Student: A tryptophan stands out among the helices and loops of this site on bacterial holo-[acyl-carrier-protein] synthase. The target sequence is: MIRGIGIDIIEVARIEANIHKYGQKFLDKVFTEEEQKYCQSFRQSSKNFAGRFAAKEAVVKALGTGLTGGLSWTDLAILNNEQGKPYLALTDTFKKHFKNPLIHISISHCQEYATATAIWEE

The starting nanobody is: EVQLVESGGGLVQAGGSLRLSCAASGFDLFLDLTGWYRQAPGKQRVVVASINLLGRTNYSNSVKGRFTISRDNAKNTVYLQMNSLKPEDTAVYYCAKGDPITLILTAETVDYWGQGTQVTVSS

Modelled complex:
């Protein structure tokens, strides 16, 4: 049963500007170390960061509430399996808060935009 | 210590404009979700506008097109420009700070409230 659906779209340039202006402070606030290492392995890392941010926003929209109770952006991670497919990894704190939610994501981007969808099912 | 101090409220005629300011200390505005709520006499406190760490803004339908939220990171201050004011905009306006990634700034996600500033719009 689908409990929620979320979608987000973000300008790649908006992510790029925040990285330029705030640097490591911005990256550490939003992305795990593993996410940062993966994204920074690409020449145009801003597209990869934008996709992950869009995915995290889509997940939050699918849940229908903001993150509360000591949760942060780094409690959600967009990782890649051996085939390169993105998947959502959640901390134990996040899982406990939402009772082990089953959430599917998909990410796409072009030169100027990144978009993502999230489906929360039970 | 986190503090939020609102200013810029007052009495204005319908159709007029005001700019509210919220000076923040104890945290960096550019890293957090911040916004404005208002509470009309006898009503619940409701969200008016928010701005997130990427500068993305959201507005309630009742103020969309008339109000603009913005921030000055150097002054650690968030603003609410209110144009085309109506008597129904009369309320105490509160600055609020929530969790840094909240899509919608709701009462349950607000960490800290300002003291509020009165806005009165006369007909």
């Amino acid at each position: 049963m689908i409990r929620g659906i979320g979608i987000d779209i973000i300008e790649v340039a908006r992510i790029e500007a925040n990285i330029h202006k705030y640097g490591q402070k911005f990256l550490d606030k939003v992305f795990t170390e593993e996410e940062q290492k993966y994204c920074q392995s690409f020449r145009q890392s801003s597209k990869n960061f934008a996709g992950r941010f869009a995915a995290k926003e889509a997940v939050v929209k699918a849940l229908g509430t903001g993150l509360t109770g000591g949760l942060s952006w780094t409690d959600l991670a967009i990782l890649n399996n051996e085939q390169g497919k993105p998947y959502l990894a959640l901390t134990d704190t996040f899982k406990k808060h939402f009772k082990n939610p089953l959430i599917h994501i998909s990410i796409s981007h072009c030169q100027e935009y990144a978009t993502a969808t999230a489906i929360w099912e039970e | 210590e986190v503090q939020l101090v609102e200013s810029g409220g007052g009495l204005v005629q319908a159709g007029g404009s005001l700019r509210l300011s919220c000076a923040a200390s104890g945290f960096d505005l550019f890293l957090d979700l911040t916004g404005w709520y208002r509470q009309a006499p006898g009503k619940q406190r409701v969200v008016v506008a928010s701005i997130n760490l990427l500068g993305r803004t959201n507005y309630s339908n009742s103020v969309k097109g008339r109000f603009t939220i913005s921030r000055d990171n150097a002054k650690n201050t968030v603003y609410l420009q209110m144009n085309s004011l109506k008597p129904e905009d009369t309320a105490v306006y509160y600055c609020a700070k929530g969790d840094p990634i909240t899509l919608i700034l709701t009462a349950e996600t607000v960490d800290y409230w300002g003291q509020g500033t009165q806005v009165t719009v006369s007909s």

How should I read the results?

Tutor: Every structure and every change in binding here is computed, with nothing measured. Each variant is made from the best design so far, the incumbent, and compared with it.

Student: What happens with L to N at position 31, in the binder's CDR1?

Tutor: It comes out behind in the prediction. A hydrophobic side chain becomes polar, but neither design has a reliable placement on the target, so contacts cannot explain the result.

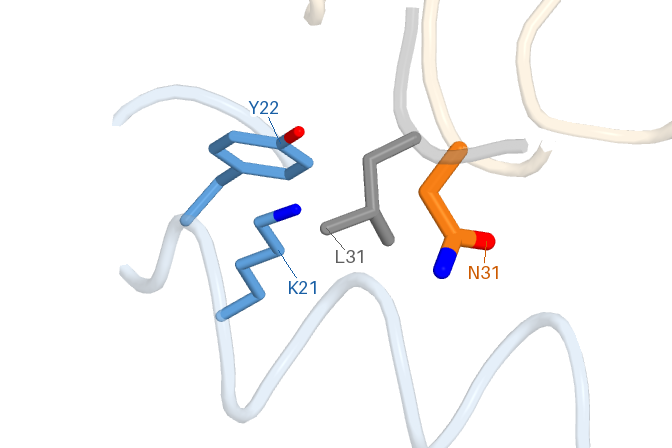
L to N at position 31 near target K21 and Y22, with the old binder overlaid on the new pose, the old side chain gray, the new orange and target residues blue. Dashes in these pictures mark polar contacts in a single prediction; some don't hold up in repeat predictions, and the text doesn't count them.

Student: And G to T at position 55, in CDR2?

Tutor: That variant is less likely to bind, by the model. Threonine restricts the backbone more than glycine, though the pose is too uncertain to blame that.

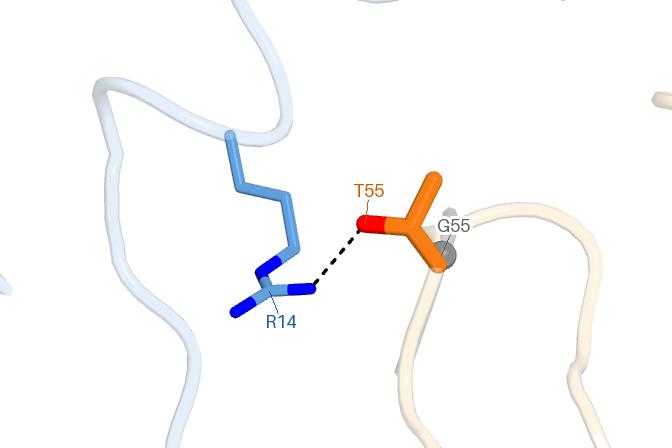
G to T at position 55, with target R14.

Student: What about D to T at position 28, in CDR1?

Tutor: The prediction puts it behind the start. A negative charge goes, but there is no dependable pose to interpret.

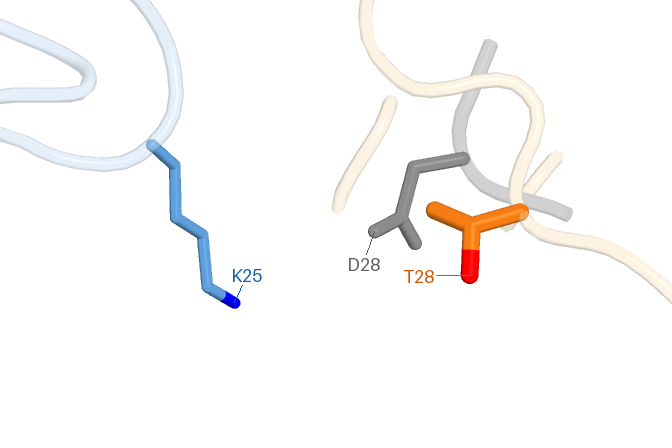
D to T at position 28, with target K25.

Student: Suppose F to M at position 30 in CDR1 comes with L to K at position 54 in CDR2.

Tutor: By the model, binding becomes less likely. The pair removes a ring and adds a charge. The docking remains unsettled, and neither mutation can be singled out.

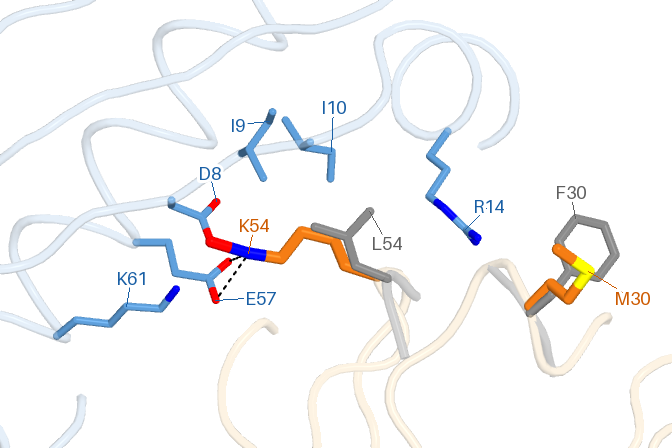
F to M at position 30 and L to K at position 54, old binder overlaid on the new pose, with target residues including I10, R14 and E57.

Student: How do D to F at position 32 and L to R at position 33 fare together in CDR1?

Tutor: They come out behind in the prediction, again without trustworthy contacts to say why. The start remains the incumbent.

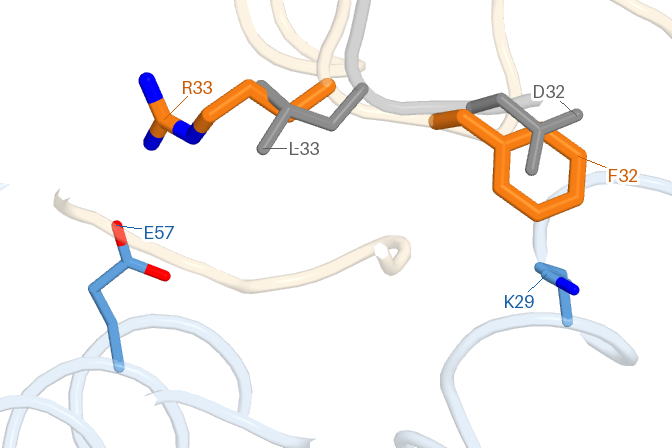
D to F at position 32 and L to R at position 33, with target K29 and E57.

Student: And D to Y at position 32?

Tutor: This variant is more likely to bind, by the model, and becomes the incumbent. A credible pose appears, with Y32 just grazing target K29. Tyrosine may suit lysine by offering a ring for its hydrocarbon stem, although so light a contact explains little.

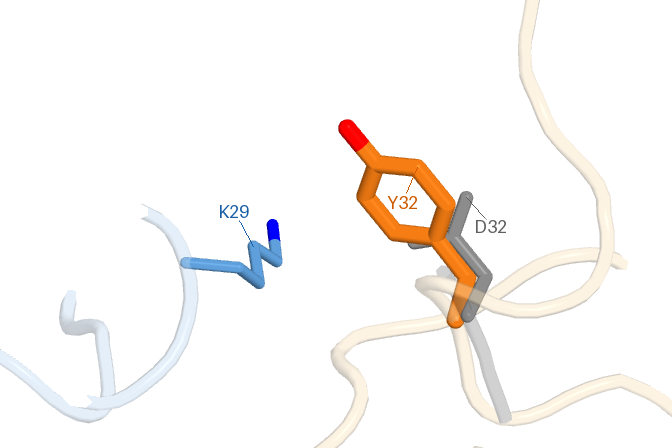
D to Y at position 32, with target K29.

Student: What does D to K at position 99, in CDR3, do?

Tutor: It comes out ahead in the prediction and is kept alongside Y32. D99 brushes target L67, whereas K99 brushes T68 and G69 in the same loop. Backbone hydrogen bonds appear elsewhere, from binder L53 to target N18 and from binder P100 to target W73, so the benefit may be indirect.

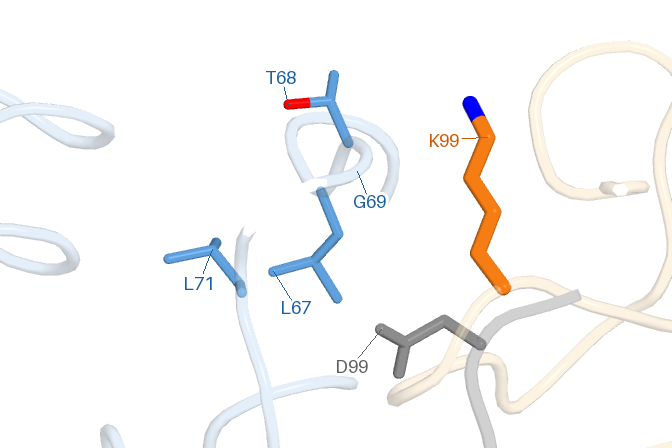
D to K at position 99, with target L67, T68, G69 and L71.

Student: What about L to V at position 29 with F to V at position 30, both in CDR1?

Tutor: The prediction puts this variant far ahead, and both valines carry forward. Position 29 has no lasting target contact either way. F30 lies against target Y22 and K25; V30 keeps only Y22, while binder L31 now reaches K25. Smaller side chains may let the loop settle against this helix, but the credit belongs to the pair.

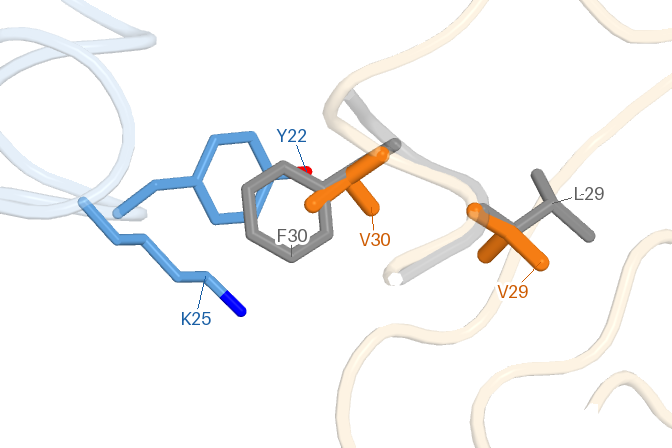
L to V at position 29 and F to V at position 30, with target Y22 and K25.

Student: And L to W at position 31, plus L to M at position 103 in CDR3?

Tutor: That combination is less likely to bind, by the model. W31 adds target Y22 to leucine's partners K25, F26 and K29. M103 keeps target E57 and W73 but loses V60 and K61. Elsewhere, hydrogen bonds rearrange, binder D28 loses its salt bridge to target K25, and binder Y32 stops resting against K29. Either mutation could be responsible.

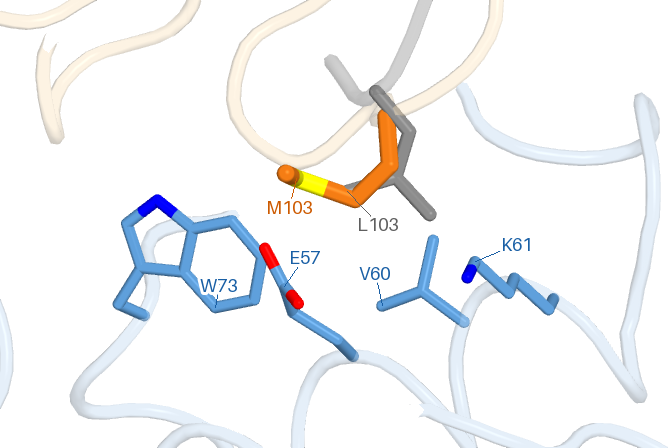
L to M at position 103, with target E57, V60, K61 and W73.

Student: How does I to F at position 101, in CDR3, turn out?

Tutor: Far behind in the prediction. I101 nestles against target L67, L71, S72 and W73. Phenylalanine keeps those and adds V60 and L76, but binder L103 loses its contact with W73. The ring may displace its neighbour, so touching more residues need not mean fitting better.

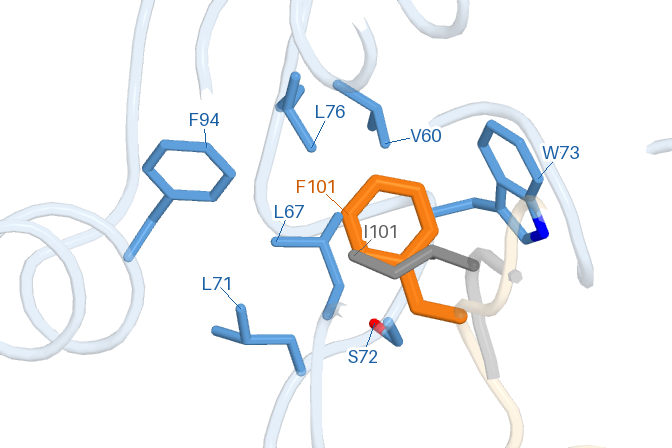
I to F at position 101, with target residues including V60, L67, L71 and W73.

Student: What if P to W at position 100 accompanies I to Y at position 101?

Tutor: Binding is far less likely, by the model. In the incumbent, P100 skims target L71 beside the I101 contacts; the variant has no reliable pose at all. Added bulk or the loss of proline's rigidity might disrupt CDR3.

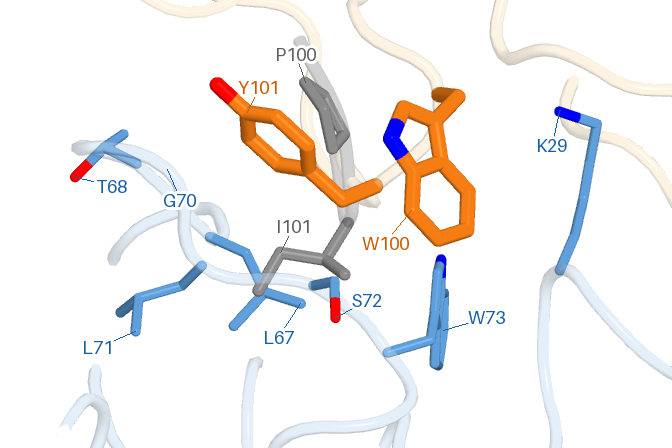
P to W at position 100 and I to Y at position 101, with target residues including L67, L71 and W73.

Student: And Y to R at position 32 with L to F at position 103?

Tutor: This pair comes out behind in the prediction. Y32 both hydrogen-bonds to target K29 and leans on it, whereas arginine brings a positive charge close to that lysine. F103 retains target V60 and K61 but loses E57 and W73. Repulsion is a plausible cause, though it is not isolated.

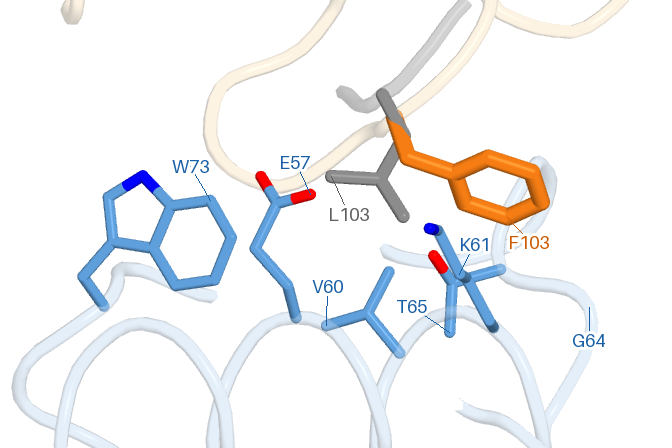
L to F at position 103, with target residues including E57, V60, K61 and W73.

Student: What comes of L to E at position 31?

Tutor: By the model, it is far less likely to bind. Glutamate forms a salt bridge with target K25 and still meets K29, but gives up leucine's contact with F26. Binder L53 also loses target F26 and its hydrogen bond to N18. Hydrophobic cover for F26 seems to matter more than the new charge pair.

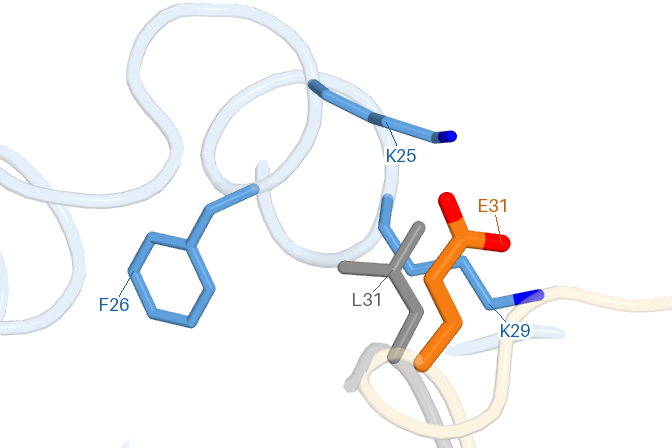
L to E at position 31, with target K25, F26 and K29.

Student: How about G to L at position 55?

Tutor: It falls far behind in the prediction. Glycine's backbone hydrogen bond to target R14 gives way to a glancing touch. Binder L31 and L53 both leave target F26, and L53 loses its bond to N18. This turn probably needs glycine's small size or flexibility.

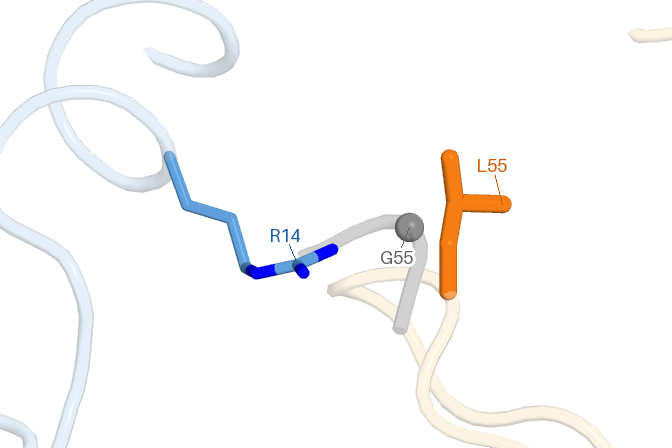
G to L at position 55, with target R14.

Student: And L to W at position 103?

Tutor: It comes out about level in the prediction, so the incumbent stays. Tryptophan keeps target V60 and K61 and loses E57 and W73, while binder L54 gains contact with target N18. That gain may compensate, or the lost contacts may be dispensable.

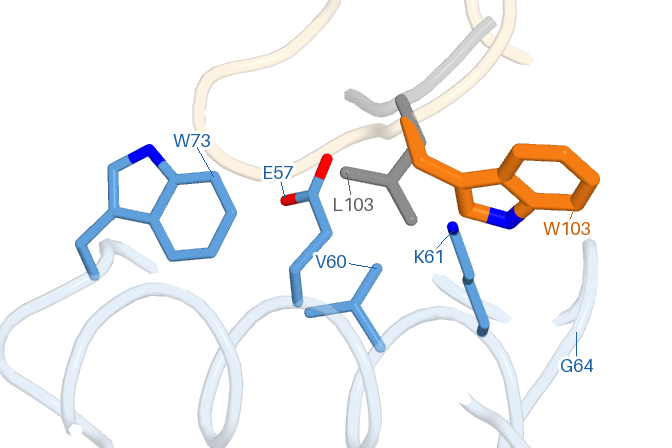
L to W at position 103, with target E57, V60, K61, G64 and W73.

Student: Which design is best overall?

Tutor: The one carrying V29, V30, Y32 and K99: EVQLVESGGGLVQAGGSLRLSCAASGFDVVLYLTGWYRQAPGKQRVVVASINLLGRTNYSNSVKGRFTISRDNAKNTVYLQMNSLKPEDTAVYYCAKGKPITLILTAETVDYWGQGTQVTVSS

It is far more likely to bind than the start, by the model, though its predicted interface is only moderately confident.

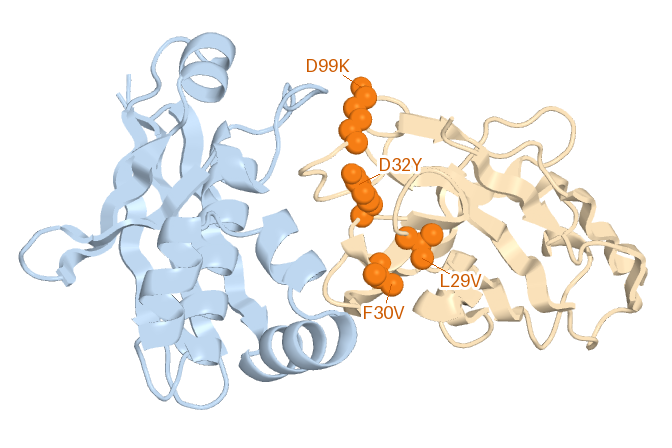
The whole final complex, with the target pale blue, the binder pale orange and side chains that differ from the start as orange spheres.

Student: So what does this target want from a binder?

Tutor: The predictions favor moderately sized hydrophobic side chains flanked by polar contacts. In CDR1, that means V30 against target Y22, L31 over target F26, acidic D28 paired with target K25, and Y32 along target K29. Framework N73 also meets target Y22 and K25.

In CDR2, L53 and L54 cover target F26 and F53, with L54 reaching I10 and I15 too. Binder G55 bonds through its backbone to target R14, and binder R56 forms a salt bridge with target E11. In CDR3, aliphatic I101 and L103 share target W73, although position 103 tolerates tryptophan.

The predictions argue against glutamate at binder position 31, replacing glycine at 55 and an aromatic ring at 101. More tentatively, they favor keeping positive charge away from position 32.